Q: The target is a tail assembly chaperone protein.

Target sequence: MDKKLLDALAAKAEQRKADKAKAKQFEVGGQMLDFVKIGHTAQLDAYEAFIEASGNVSTSLSIAAQVIYDCCPALQEPALHAALGITDPYDTVWALMSVREVNVLGQQIFAWLELLPEDENAKAEQDPAKN

Starting minibinder sequence: GEERLEEKREELRAKLRELMLEIKAYAEAGDKEGAKEALREFVEAIYASGVLTTDEAIKEAQELSAEILKDPDLQRKFLMRFRIYRLEYMKARQ

This is the structural model for those sequences.
């Protein structure tokens, strides 16, 4: 392999690693919170679970809520759990978000993690024409 | 009495530990179906026992998985699926 090609591929890999480390803001409970990408293994495990759910609404929403929680440090704060009276930390998401909000944000998070087509998720992110 | 409740807790904890070791072994072997069945048995054992409250059950699952799996990625996967199978278990009892 040409050293120039090797260096280019290594640089691309480093660029992707840096891009995946970037935080992004999403709205939770009326507040714009920082979301940080979970690790590659966690992303694949969530995707596998989502595929195995095979469209089951309850299961898919449970997976979405857990991914939202895992990607959002603010939701993981013990002080927040205590203030809300939460024993299972993942119930923090359900204390702050409706089923519809979890479904919408879950799709946005999957797109942001590059697990879904960008165009499809960009269209689903905002839909002012919903009935 | 109190001695009998503690005996039931010890029996449950021993069973849960055995099931967690099976889950780990199946995961290490790449046996996805075996791991899923052992996890469903774990959920059944912990919630059907009546020995632990719902809050105690999730705490026990978190502590035992941390102790035995010793791998943050494997523990995260276990807990995600534990909550999924807990949902399945609870719905079947409605």
């Amino acid at each position: 392999m040409d050293k120039k090609l090797l260096d280019a591929l290594a640089a691309k890999a480093e660029q992707r690693k840096a891009d995946k480390a970037k935080a992004k803001q999403f709205e939770v409970g009326g507040q714009m919170l920082d979301f940080v990408k979970i690790g590659h293994t966690a992303q694949l495990d969530a995707y596998e679970a989502f595929i195995e759910a095979s469209g089951n609404v309850s299961t898919s929403l449970s997976i979405a809520a857990q991914v939202i929680y895992d990607c959002c440090p603010a939701l993981q704060e013990p002080a927040l759990h205590a203030a809300l009276g939460i024993t299972d930390p993942y119930d923090t998401v359900w204390a702050l978000m409706s089923v519809r909000e979890v479904n919408v944000l879950g799709q946005q998070i999957f797109a942001w993690l590059e697990l879904l087509p960008e165009d499809e998720n960009a269209k689903a992110e905002q839909d002012p024409a919903k009935n | 009495g109190e001695e009998r409740l503690e005996e039931k807790r010890e029996e449950l904890r021993a069973k849960l530990r055995e099931l967690m070791l099976e889950i780990k072994a199946y995961a290490e072997a790449g046996d996805k179906e075996g791991a899923k069945e052992a996890l469903r048995e774990f959920v059944e054992a912990i919630y059907a026992s009546g020995v632990l409250t719902t809050d105690e059950a999730i705490k026990e699952a978190q502590e035992l998985s941390a102790e035995i799996l010793k791998d943050p990625d494997l523990q995260r996967k276990f807990l995600m699926r534990f909550r999924i199978y807990r949902l399945e278990y609870m719905k079947a009892r409605q």

A: Every structure here, and every gain or loss in binding, is computed rather than measured.

Q: The first mutant changes the binder's R to I at position 83, I to M at 84 and K to L at 91, all in helix 4. R83 forms a salt bridge with target D88 and lies against Q66 and Y90; I84 touches target T59 and I63; K91 hydrogen-bonds to target S58. Does this disrupt association?

A: Yes, severely, in the prediction. No reliable bound arrangement emerges, and no single substitution can be blamed. The starting design remains the incumbent, the best so far, on which each mutant builds.

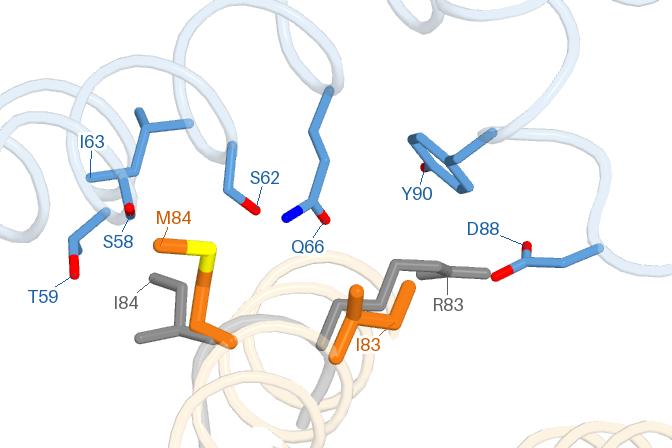
Substitutions R83I and I84M overlaid on the incumbent's pose near target I63, Q66, D88 and Y90, with old side chains gray, new ones orange and target residues blue. Here and below, any dashes link polar atoms that lie close in one sampled model; some don't hold up in repeat predictions, and the text doesn't count them.

Q: Take D to H at position 55, D to L at 73 and M to W at 80. D55 hydrogen-bonds to target T87, D73 touches target T41, and M80 rests on target A46 and Q66. Is this mutant tighter or looser than the incumbent?

A: Looser, as modelled. H55 keeps contact but loses the hydrogen bond, and L73 disengages. W80 adds target A49, I63 and D70 to its contacts, so either the losses outweigh this or the bulky ring fits poorly.

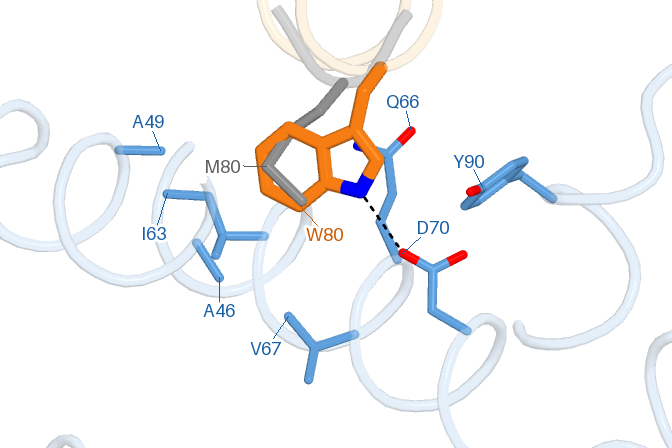
Substitution M80W among target A46, A49, I63, Q66 and D70.

Q: Suppose someone swaps K to A at position 77 and R to E at 83. K77 forms salt bridges with target D45 and E48, as R83 does with target D88. Is that an upgrade?

A: No, a large predicted downgrade, with no dependable placement of the binder. Removing two positive charges and adding a negative one probably suits this acidic surface badly.

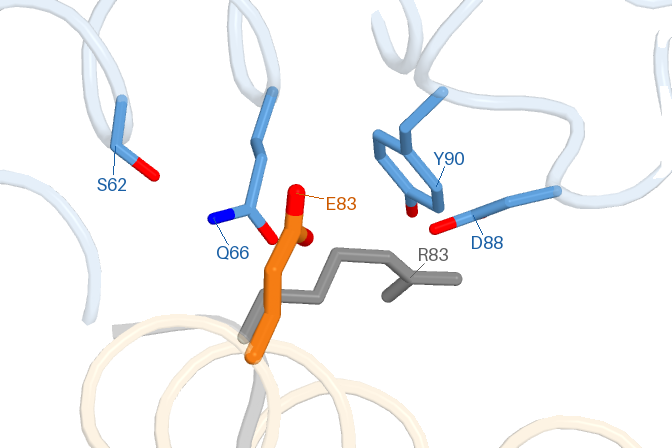
Substitution R83E overlaid on the incumbent's pose near target Q66, D88 and Y90.

Q: Consider I to T at position 58, R to P at 81 and R to Q at 93. I58 touches target D88, R81 pairs with target E52, and R93 has no lasting contact. Which way does binding move?

A: Downward, by prediction. T58 still touches target D88, but P81 and Q93 have no steady partner, and binder K77 loses its bridge to target E48. Proline may also distort helix 4.

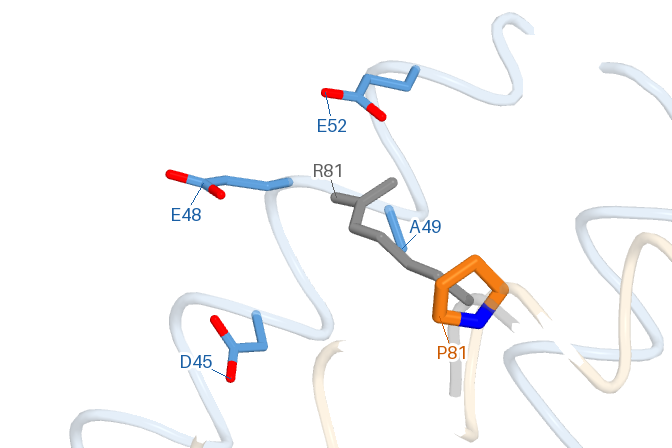
Substitution R81P near target E48, A49 and E52.

Q: What do you anticipate from D to S at position 55 and R to T at 83? D55 bonds to target T87, while R83 engages target Q66, D88 and Y90.

A: A steep decline is expected, and the bound arrangement is uncertain. Threonine is probably too short to replace arginine's contacts, though the serine may contribute.

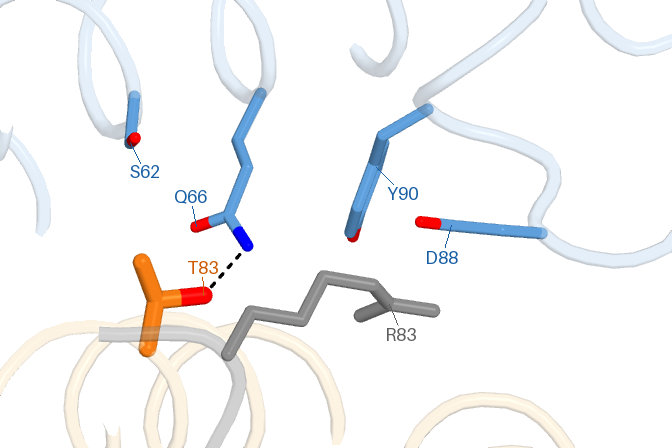
Substitution R83T near target Q66, D88 and Y90.

Q: Binder Q62, in helix 3, only grazes target P89. Does Q to M at position 62 disrupt association?

A: No, predicted association improves, and this mutant becomes the incumbent. M62 settles against target P89, and binder R76 gains contact with target D70. A flexible, nonpolar side chain probably suits the proline ring better than an amide does.

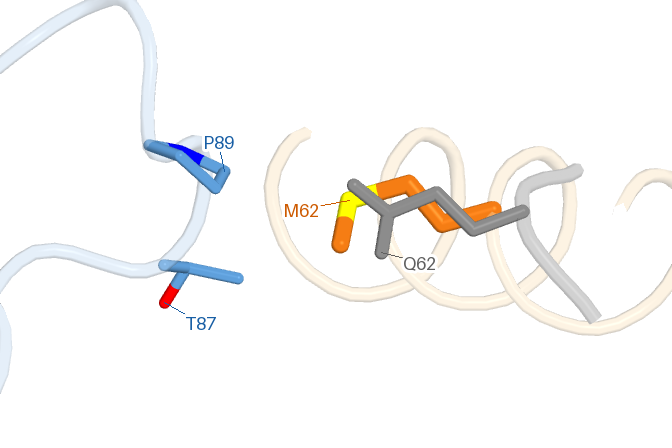
Substitution Q62M beside target T87 and P89.

Q: Now R to K at position 81 and L to E at 87. In the incumbent, R81 bridges to target E48 and E52, and L87 touches target S58. Tighter or looser?

A: Much looser, by prediction, with no trustworthy complex to inspect. Lysine keeps the charge, so a new acid facing an acidic target is a plausible cause, but the two substitutions are not separated.

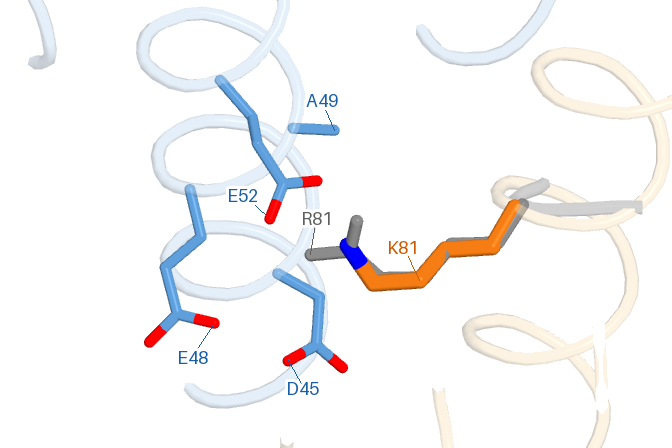
Substitution R81K overlaid on the incumbent's pose near target E48 and E52.

Q: Suppose the swaps are E to R at position 11, which has no steady target contact, and R to Y at 81, replacing the partner of target E48 and E52. An upgrade?

A: Yes, a predicted upgrade, and both carry forward. Y81 lies against target A49 and hydrogen-bonds to E52, while binder M80 gains target D45 and A49. R11 stays unengaged, so the likelier contributor is tyrosine, whose ring can cover an alanine while its hydroxyl reaches an acid.

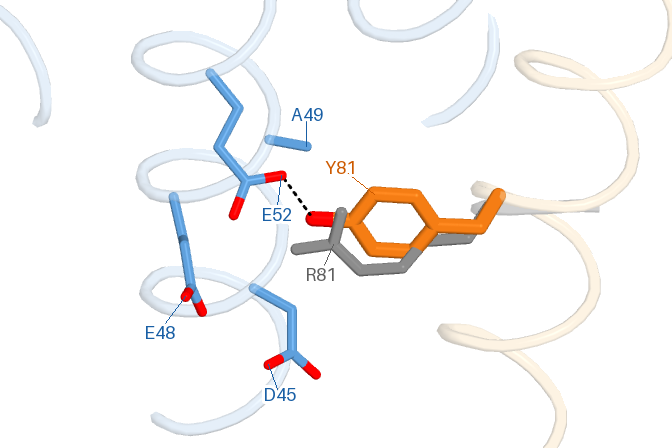
Substitution R81Y near target D45, E48, A49 and E52.

Q: Which direction does binding take with R to Q at position 76 and M to R at 80? R76 touches target A42 and D70, with a backbone hydrogen bond to Q66; M80 covers target D45, A46, A49 and Q66.

A: Sharply downward, as computed. Q76 hydrogen-bonds to target D70 and R80 forms a salt bridge with it, but their contacts with target A42, D45 and A49 disappear. New polar bonds apparently cannot replace that packing.

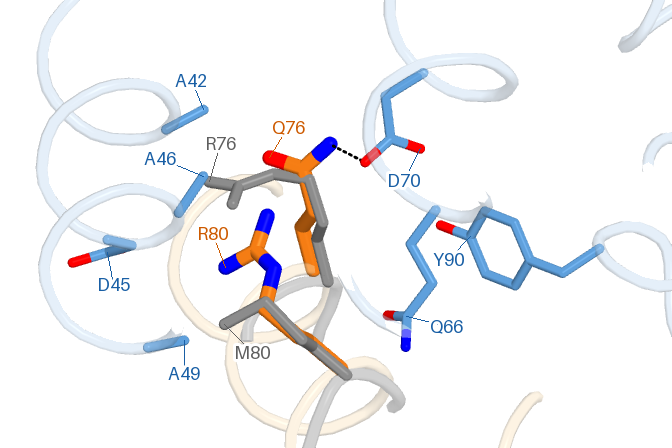
Substitutions R76Q and M80R near target A42, A46, Q66 and D70.

Q: What would you expect from K to G at position 77, R to Q at 83 and L to I at 87? K77 pairs with target D45, R83 engages target D88 and Y90, and L87 touches target S58.

A: A large predicted decline, without a convincing bound structure. Losing both salt bridges may explain it, and glycine could also loosen the helix.

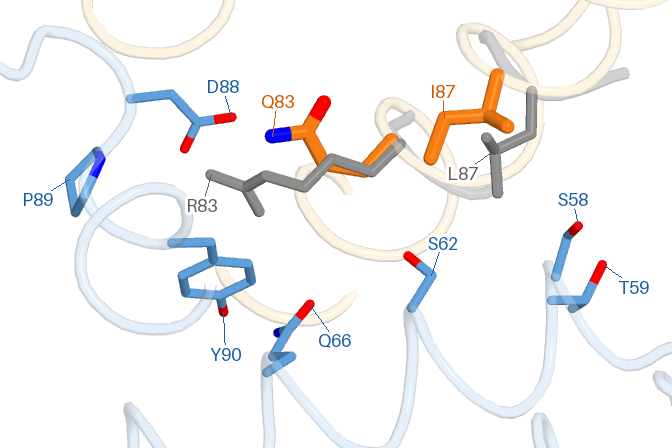
Substitutions R83Q and L87I overlaid on the incumbent's pose near target S58, D88 and Y90.

Q: Take K to I at position 36, D to N at 73 and Y to M at 81. K36 bridges to target E52, D73 touches target T41, and Y81 meets target A49 and E52. Is association disrupted?

A: Yes, it is predicted to weaken. N73 keeps its contact, but I36 has none and M81 only brushes target A49. Target E52 loses both partners, and its new bridge to binder K32 seems not to compensate.

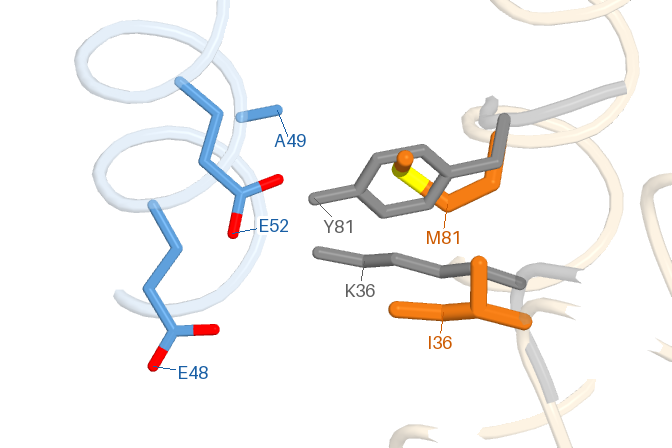
Substitutions K36I and Y81M near target E48, A49 and E52.

Q: With only R to H at position 83, where arginine bridges to target D88 and leans on Y90, is the binder tighter or looser?

A: Looser, in the prediction. H83 still touches target Y90, but a hydrogen bond to D88 replaces the salt bridge, and binder M80 loses target D45. This suggests that arginine's charge and reach matter, and that histidine only partly stands in.

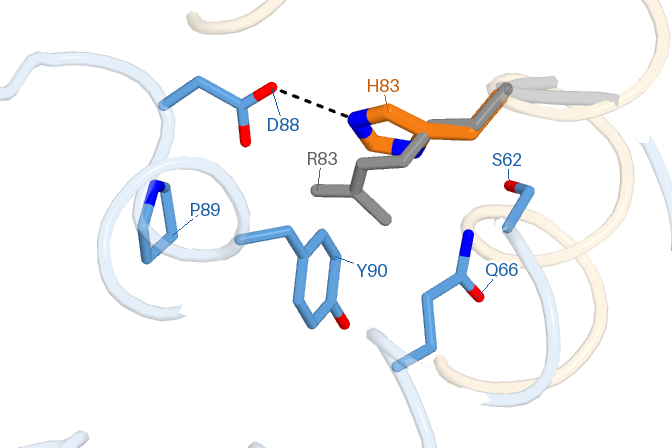
Substitution R83H near target D88 and Y90.

Q: Suppose someone introduces E to K at position 33, V to F at 43 and L to T at 87. Only L87 steadily touches the target, at S58. Would that be an upgrade?

A: Yes, a modelled upgrade, and all three join the incumbent. Binder T87 touches target S58 and S62 and hydrogen-bonds to the latter; a small hydroxyl side chain plausibly suits these serines. Binder K77 and R86 also gain bridges to target E48 and D91, respectively. K33 and F43 make no lasting contact, though they could help indirectly.

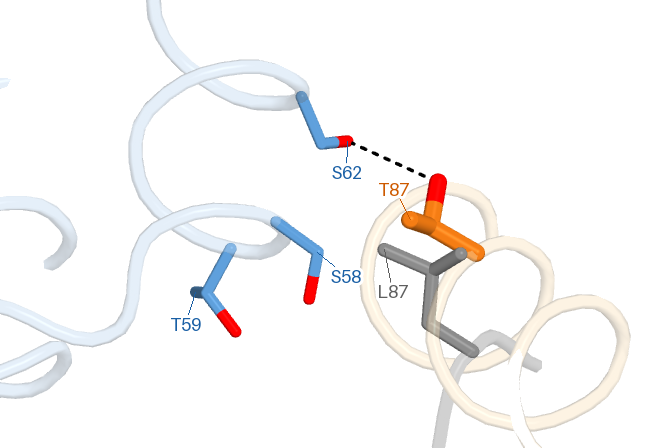
Substitution L87T beside target S58, T59 and S62.

Q: Next come K to R at position 36, R to A at 76 and K to R at 91. K36 pairs with target E52, R76 rests on target A42, and K91 now skims target S58. Which way does binding go?

A: Downward, as modelled. R36 and R91 behave like the lysines, but A76 loses contact and binder M62 leaves target P89. Shortening the side chain at 76 is the likeliest cause.

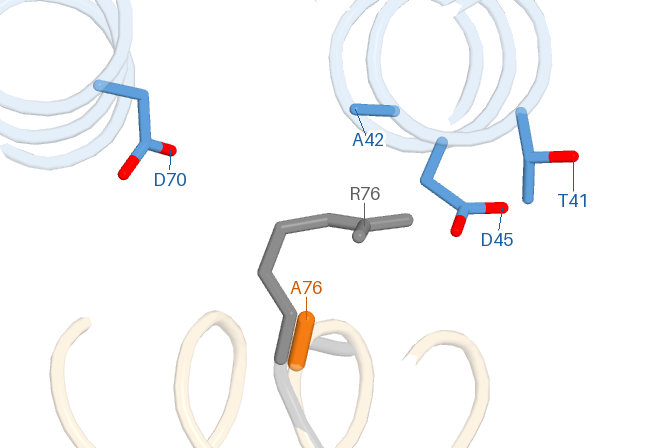
Substitution R76A near target T41, A42, D45 and D70.

Q: What do you anticipate from K to R at position 36, T to D at 87 and E to D at 88? K36 bridges to target E52, binder T87 meets target S58 and S62, and E88 hardly reaches target T59.

A: A large computed decline. R36 keeps its bridge, and binder D87 and D88 hydrogen-bond to target S62 and S58, respectively. However, D87 sits close to target D91, so charge repulsion probably outweighs those bonds.

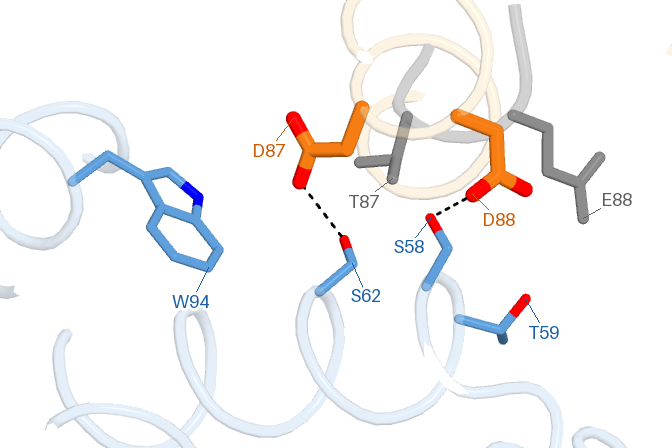
Substitutions T87D and E88D near target S58, T59 and S62.

Q: Binder I58 lies against target D88. Does I to A at position 58 disrupt association?

A: Yes, predicted association weakens. A58 touches the same residue, so the contacts alone do not explain it; alanine may simply bury less of the target's loop.

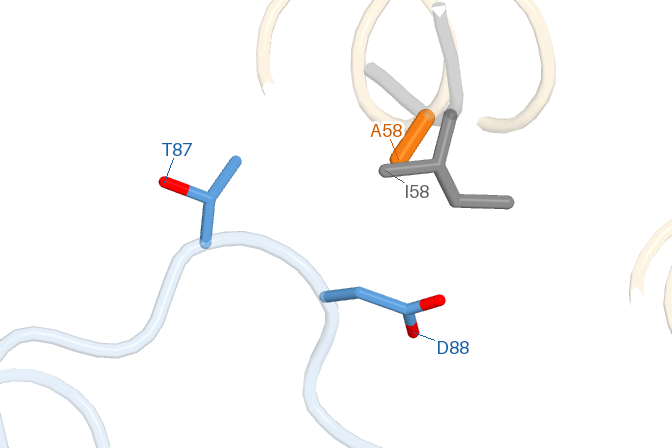
Substitution I58A beside target T87 and D88.

Q: Consider M to F at position 80 and E to L at 88. M80 touches target D45, A49 and Q66, while E88 grazes target T59. Tighter or looser?

A: Looser, by prediction. F80 trades target D45 for A46 and I63, and L88 makes only glancing contacts. Binder M62 and D73 lose target P89 and T41, hinting that a rigid ring shifts the binder where methionine can adapt.

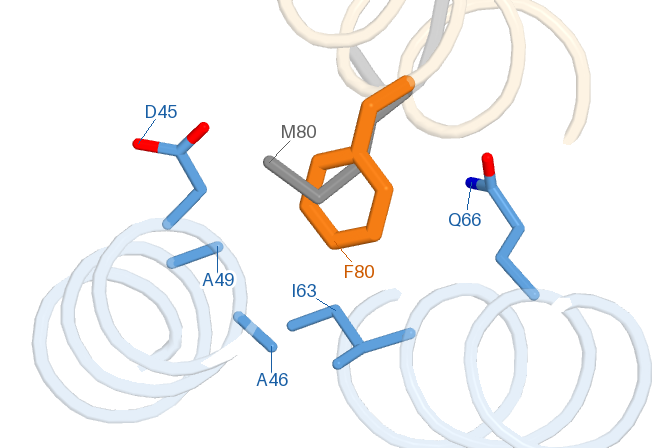
Substitution M80F among target A46, A49, I63 and Q66.

Q: Suppose the swaps are F to I at position 43, Y to L at 81 and I to K at 84. F43 has no steady partner, Y81 engages target A49 and E52, and I84 touches target I63. An upgrade?

A: No, a major predicted downgrade, and the binder cannot be placed reliably. Leucine lacks tyrosine's hydroxyl, and lysine would bring a charge against nonpolar target I63; either could hurt.

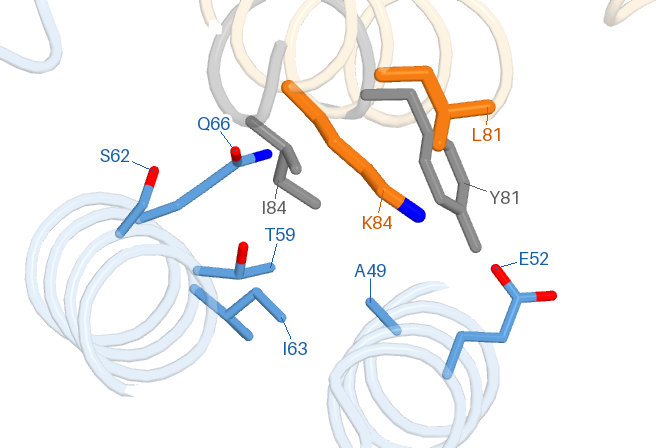
Substitutions Y81L and I84K near target A49, E52 and I63.

Q: Which way does binding move with K to R at position 77 and K to M at 91? K77 bridges to target D45 and E48, and K91 brushes target S58.

A: Downward, as computed. M91 makes firmer contact with target S58, but R77 bridges only to target D45, and binder M62 loses target P89. Lysine may fit better between the two acids.

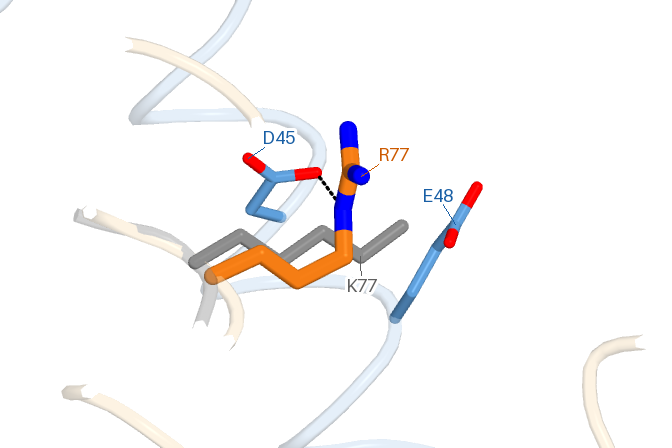
Substitution K77R near target D45 and E48.

Q: Which design is best overall?

A: The incumbent, predicted to bind far better than the start, with a confidently modelled interface. It carries E to R at position 11, E to K at 33, V to F at 43, Q to M at 62, R to Y at 81 and L to T at 87.

Final sequence: GEERLEEKRERLRAKLRELMLEIKAYAEAGDKKGAKEALREFFEAIYASGVLTTDEAIKEAMELSAEILKDPDLQRKFLMYFRIYRTEYMKARQ

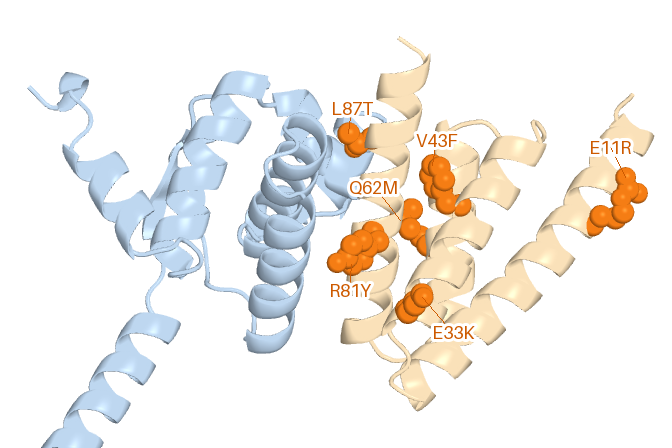
The final complex, with the target pale blue, the binder pale orange and side chains that differ from the start as orange spheres.

Q: What does this target want from a binder?

A: The predictions favor positive charges around close packing, mostly along helix 4. Binder K77 pairs with target D45 and E48, R83 with target D88, and R86 with target D88 and D91. From helix 2, K32 and K36 reach target E48 and E52.

For packing, they favor a long arginine at binder position 76, flexible methionine at 80, tyrosine at 81, nonpolar isoleucine at 84 and a small, neutral hydrogen-bonding threonine at 87. In helix 3, sizeable nonpolar side chains, I58 and M62, cover the target's loop at D88 and P89. Only positions 58, 62 and 83 are varied alone, so the other preferences are less certain.

The predictions argue against replacing binder R83, shrinking 58 or 76, and placing acids at 87, aromatic rings at 80, charges at 80 or 84, or proline or glycine within helix 4.